# Nanobody mutations at a helical site on an HPt domain

This site posed a mixed chemical problem. Acidic side chains lay beside exposed methionines, a leucine and aromatic rings, so a binder had to cover greasy surface without leaving nearby charges stripped of water and unpaired. The target was an HPt domain-containing protein from Planctomycetota, possibly just one domain of it, and the binder was a nanobody. All structures and binding effects described here were computed, not measured.

Target sequence: MTATTVATGPIYSTFGDDPDMGELVDMFVGEIPDRIAALEAQFAEGDLTRLGQTAHQLKGAAGSYGFPCVTPVAARVEAAAKGNEPEDRVREALDELVAMCGRMRAGAGQ

Starting nanobody: DVQLVESGGGLVQPGGSLRLSCAASESISGFKFLAWYRQGPGEQRELVAVISRSGSTSYADSVKGRFTISRDNAKNMVYLLMSNLRPEDTAVYYCNRVKGEPWGQGTQVTVSS

Folding the sequences together gives this model.
Amino acid sequence: MTATTVATGPIYSTFGDDPDMGELVDMFVGEIPDRIAALEAQFAEGDLTRLGQTAHQLKGAAGSYGFPCVTPVAARVEAAAKGNEPEDRVREALDELVAMCGRMRAGAGQ
Amino acid sequence: DVQLVESGGGLVQPGGSLRLSCAASESISGFKFLAWYRQGPGEQRELVAVISRSGSTSYADSVKGRFTISRDNAKNMVYLLMSNLRPEDTAVYYCNRVKGEPWGQGTQVTVSS
């Protein structure tokens, strides 16, 4: 396995340089802190139903705004919450999602 | 307020196609972004497709390659052509401006074998 690919840097939308869609991406990326705060609060409250619903919405939105790498990670949180998986498994999935969301950036990259 | 009325839903078999329509009460030519959303049983409403004023489109990953959003500014219509439908596409479908309100009644799509 080659290890030359950096996997921890900023994540940009596939639409970031589209003159129309860039505005929509800017809006979405700007909302991400609020969505993270909601996910964390719902987990802390033990509200797995709402956590699953919030992850579901993020899963759909991420793909639509050109962040396909977020989709499977949001789906994992959704599945863990809806399946009533152990709290540590839900936390692990949520940690991965939150970390990935923290890397999201508006713009076209570079 | 702009009213958006969805129609064209129905019962289809897996692999089938439907074309949803959305009629606006006002000219849509100035709206920057129009979208289709869906809400499946027990789910929150999720974004499915977006179209910009210039015709740029985007799609949720679950529908890419199967769904096509379009707009007809002259007729004040937004469309969603759905192909190769799957049971997981079963939902009430809504159209709206991105971040718009209020929501219409939606149109039910049921994909059942």

Numbering runs sequentially along each chain rather than following an antibody scheme. Initially, the binder's CDR1 met target D20, E23 and L24, its CDR2 stretched from target D20 to S64, and its CDR3 reached target L24, M27 and E31. Each mutant was compared with the parent, meaning the best design so far. All mutations were in the binder.

## F to M at position 33, Y to F at position 59

This mutant ranked worse. In CDR1, F33 had rested against target D20, E23 and L24, whereas M33 traded L24 for M21. Position 59 in CDR2 only grazed the target with either ring. The pose shifted, and binder K32 lost its salt bridge to target E23, possibly contributing to the decline.

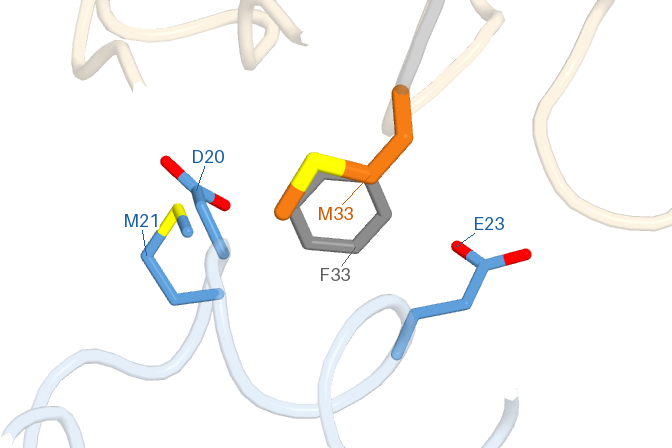
F to M at position 33 near target D20, M21 and E23, with the old binder laid onto the new pose (old side chain gray, new orange, target residues blue). In every panel, a dashed line is a polar contact in that particular model; the discussion ignores those that don't recur across predictions.

## V to I at position 50, S to W at position 58, Y to R at position 59

Predicted binding was far weaker, and no reliable pose emerged. In CDR2, V50 had contacted target L24, while S58 had touched target F15 and hydrogen-bonded to the target S64 backbone. Larger side chains may have crowded this area, although no single mutation could be blamed.

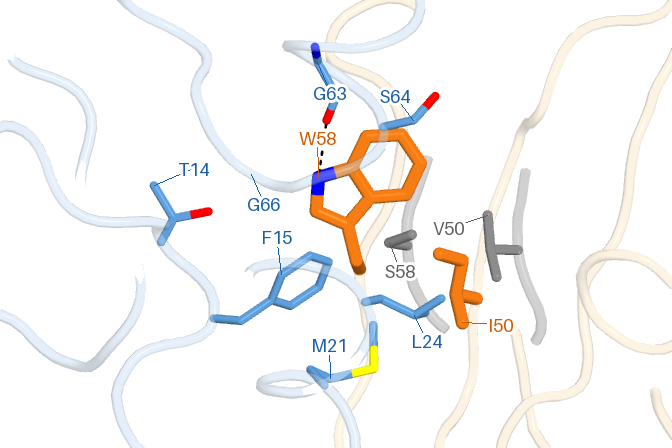
S to W at position 58 and V to I at position 50, near target F15, L24 and S64.

## V to A at position 50, S to K at position 52

The modelled interaction got much weaker, leaving the pose uncertain. Alanine offered less surface to target L24. Lysine could complement target D20 in charge, but was perhaps too long to replace the close hydrogen bond from binder S52.

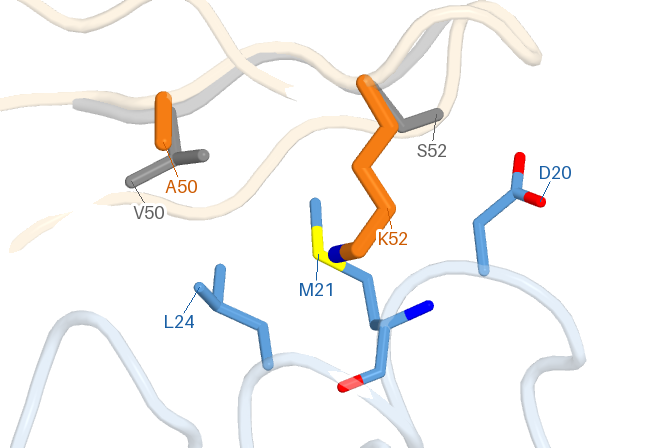
S to K at position 52 and V to A at position 50, laid onto the earlier pose near target D20, M21 and L24.

## S to T at position 56, Y to H at position 59, V to I at position 98

This mutant ranked better and became the parent. T56 stayed against target M21 but lacked serine's hydrogen bond to target D18, and H59 remained peripheral. In CDR3, I98 kept valine's contacts with target L24 and M27, where extra hydrocarbon plausibly fitted well. Binder G42 and E46 also gained hydrogen bonds to target Q53 and H56, respectively. The individual contributions were not separated.

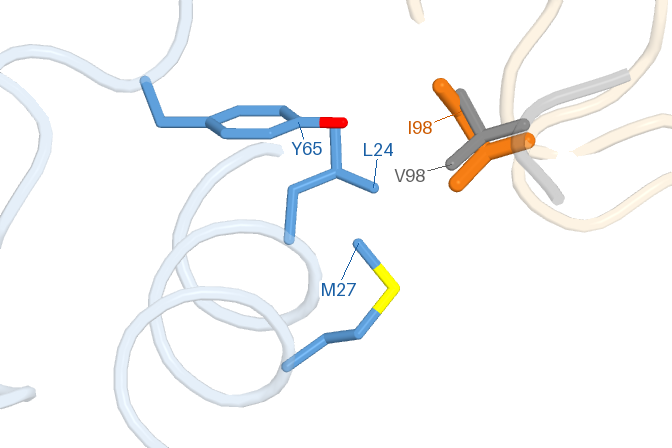
V to I at position 98, near target L24, M27 and Y65.

## S to G at position 52, I to T at position 98

These mutations were predicted to weaken binding greatly, and the binder could not be placed reliably. Glycine removed the hydroxyl that had bonded to target D20. Threonine put a polar group where isoleucine had met target L24 and M27. Either could have mattered.

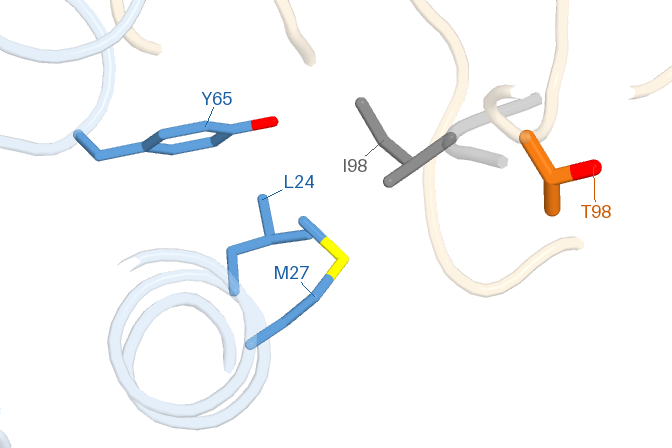
I to T at position 98, laid onto the earlier pose near target L24, M27 and Y65.

## T to L at position 56, S to N at position 58

The mutant ranked far worse, with no dependable pose. T56 had lain against target M21, and S58 against target F15 and the S64 backbone. Both replacements were bulkier, suggesting limited room along this part of CDR2.

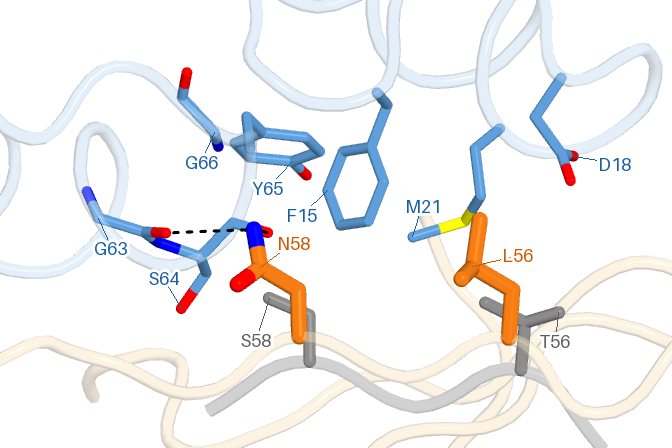
S to N at position 58 and T to L at position 56, near target F15, M21 and S64.

## F to S at position 33, S to R at position 54

This pair was expected to hurt badly and left the binding mode unresolved. It removed a ring that had covered target D20, M21, E23 and L24, and replaced a CDR2 hydroxyl bonded to target D20 with a long cation. Their effects could not be told apart.

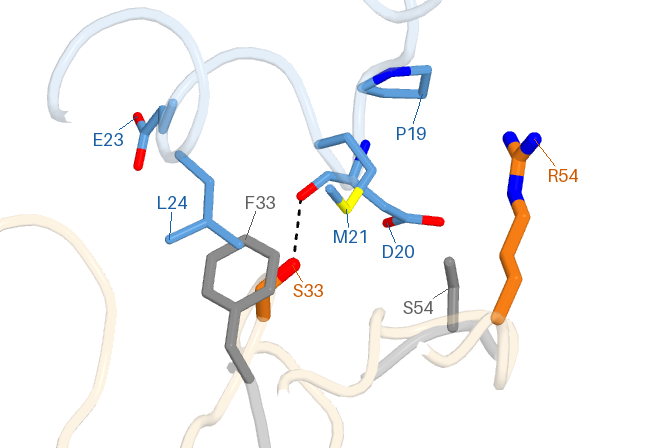
F to S at position 33 and S to R at position 54, near target D20, M21, E23 and L24.

## F to G at position 33, K to R at position 99

Predicted binding was stronger, and both mutations were carried forward. G33 gave up the ring's contacts and only brushed target L24. Binder V50 moved from target L24 to M21, which binder S52 also reached, so removing the ring may have let CDR2 resettle. In CDR3, R99 kept lysine's salt bridge to target E31 and contact with M27, adding a hydrogen bond to the M27 backbone. Either mutation could have supplied the gain.

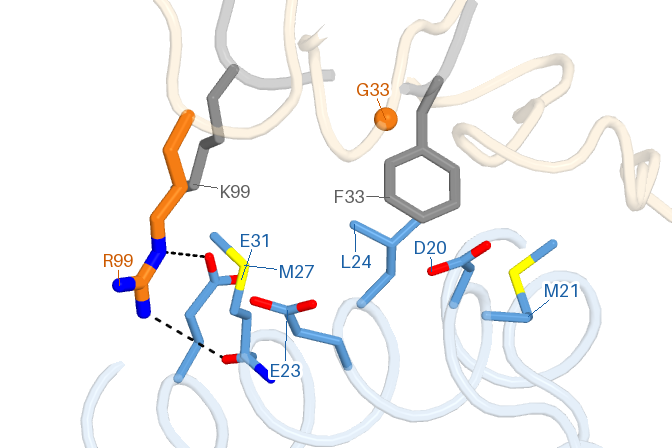
F to G at position 33 and K to R at position 99, near target L24, M27 and E31.

## T to A at position 57, S to G at position 58

The modelled interaction got much stronger, making this the new parent. Position 57 skimmed target F15 and M21 before and after. G58 surrendered serine's packing and its hydrogen bond to the target S64 backbone, but binder V50, A60 and D61 gained packing against target S64, G60 and T71, respectively. Trimming the two side chains probably let the surrounding surface sit closer.

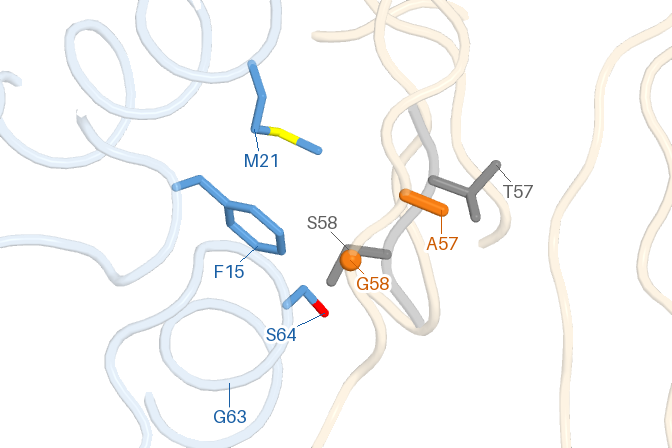
S to G at position 58 and T to A at position 57, near target F15, M21 and S64.

## V to A at position 50, S to R at position 54

This mutant ranked far worse. V50 had nestled against target M21, S64 and Y65, but A50 made no lasting contact. R54 lost serine's hydrogen bonds to target D20 and merely grazed it, despite the opposite charge. Binder R45 also lost its backbone hydrogen bond to target Q57, suggesting wider loosening.

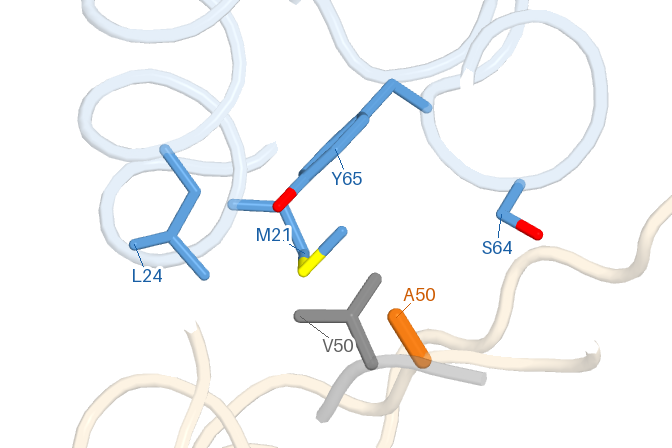
V to A at position 50, near target M21, L24, S64 and Y65.

## I to V at position 51, R to L at position 53

Predicted binding was essentially unchanged, and the parent was kept. In CDR2, V51 lost a marginal contact with target L24, and L53 gave up arginine's salt bridge and packing with target D20. That bridge may have contributed little, as is common for ion pairs exposed to water.

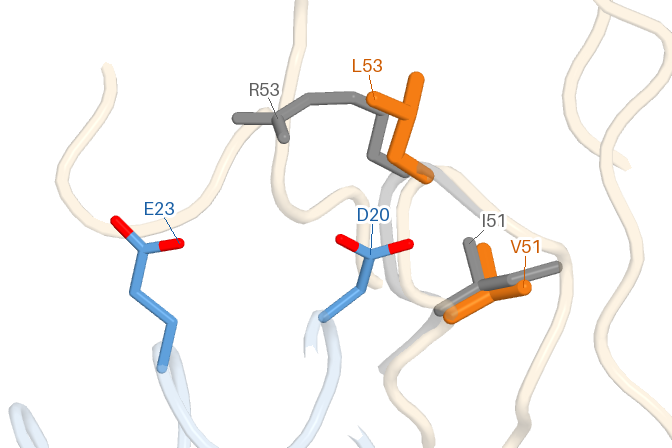
R to L at position 53 and I to V at position 51, near target D20 and E23.

## V to F at position 50, R to H at position 53

These mutations were expected to hurt severely, and no credible pose was found. Since losing R53 had been tolerated in the previous mutant, the likelier cause was a ring too large for valine's space among target M21, S64 and Y65.

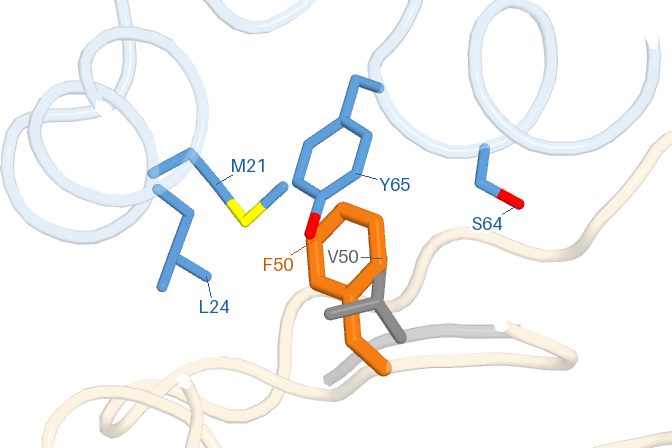
V to F at position 50, near target M21, L24, S64 and Y65.

## A to M at position 57, R to I at position 99

Predicted binding became much weaker. M57, like alanine, hardly met target F15 and M21. I99 still lay against target M27 but could not form arginine's salt bridge to target E31. That loss was the likelier explanation, and new packing between binder I98 and target L24 did not compensate.

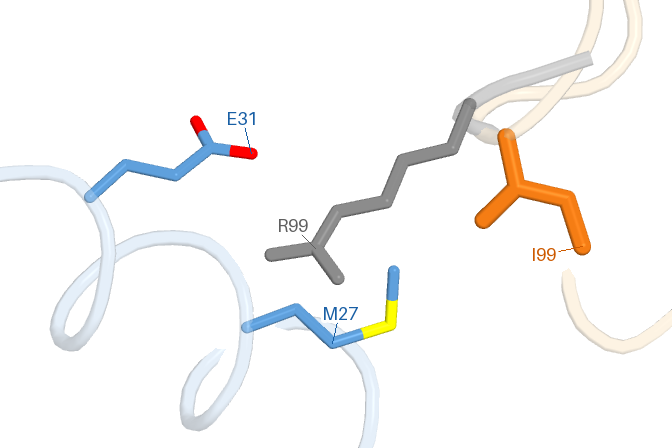
R to I at position 99, near target M27 and E31.

## S to D at position 54, I to T at position 98

The mutant ranked worse. D54 lost serine's hydrogen bonds to target D20 and brought a negative charge close to target D18 and D20, probably causing repulsion. Position 98 had only light contacts in this parent, and threonine lost the one with target M27.

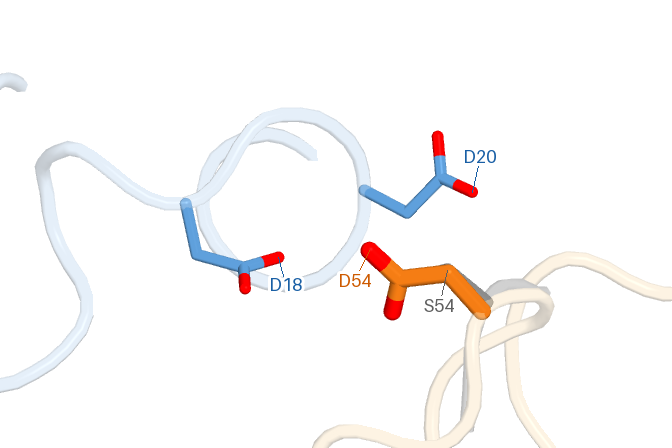
S to D at position 54, near target D18 and D20.

## K to P at position 32, V to E at position 50, G to S at position 58

The modelled interaction got far weaker, without a trustworthy pose. Proline removed the CDR1 salt bridge to target E23, glutamate put charge where valine had met target M21 and Y65, and serine restored a side chain beside target F15 and S64. Any of these could have contributed.

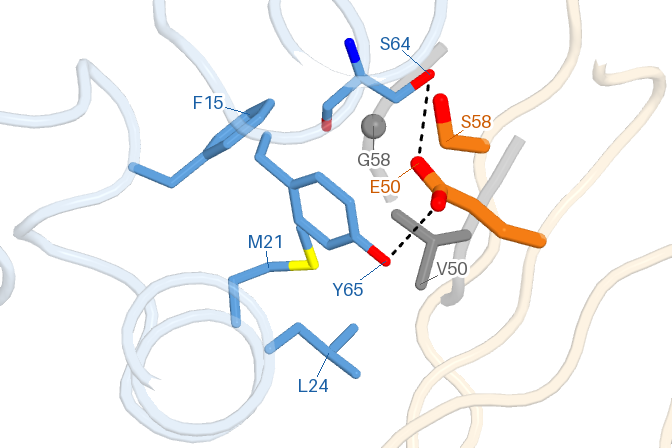
V to E at position 50 and G to S at position 58, near target F15, M21, S64 and Y65.

## S to K at position 54, G to T at position 58

This pair was predicted to weaken binding sharply. K54 kept the backbone hydrogen bond to target D20 but lost the side-chain one. T58 touched target F15 and bonded to the target S64 backbone, yet binder L47 and V50 both lost packing against S64, and V50 also left target M21. Threonine may have propped the surfaces apart.

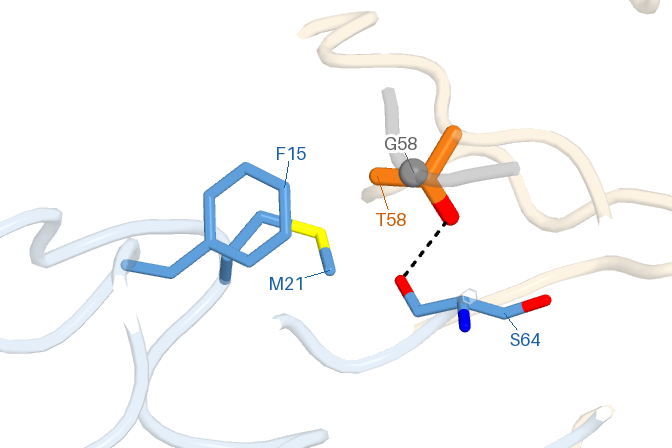
G to T at position 58, near target F15, M21 and S64.

## The final design and the target's preferences

The best design was the mutant that introduced A57 and G58, which also inherited G33, T56, H59, I98 and R99. It ranked far better than the start, with a confidently predicted interface.

Final nanobody: DVQLVESGGGLVQPGGSLRLSCAASESISGFKGLAWYRQGPGEQRELVAVISRSGTAGHADSVKGRFTISRDNAKNMVYLLMSNLRPEDTAVYYCNRIRGEPWGQGTQVTVSS

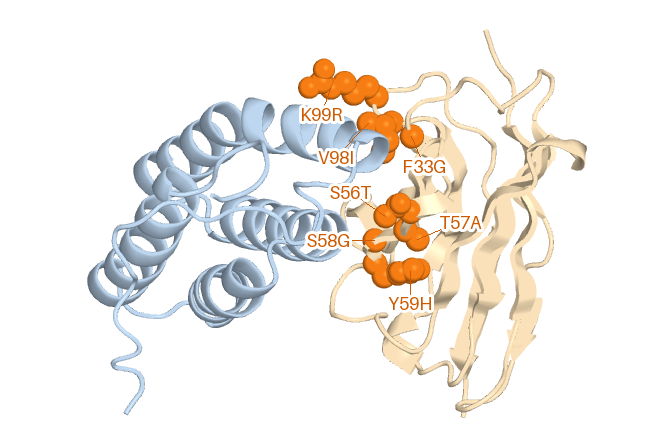
The final complex, with the target pale blue, the binder pale orange and side chains that differ from the start as orange spheres.

Most mutations were tested only in combination, so the preferences remained inferences. The predictions favored a medium-sized hydrophobe, V50, against target M21, S64 and Y65, with glycine at position 58 leaving room for a close approach. They favored small hydroxyl side chains near the target's acidic edge: S52 and S54 at D20, and T56, which in the final model bonded to D18. Binder R99 supplied a long cation for target E31, and binder K32 paired with target E23, whereas the salt bridge from binder R53 appeared dispensable. Framework residues 44 to 47, 60 and 61, never mutated, held the rest of the interface.

The predictions argued against added bulk at position 58, a change of size or charge at 50, charged side chains at 52 or 54, threonine at 98 and loss of the positive charge at 99.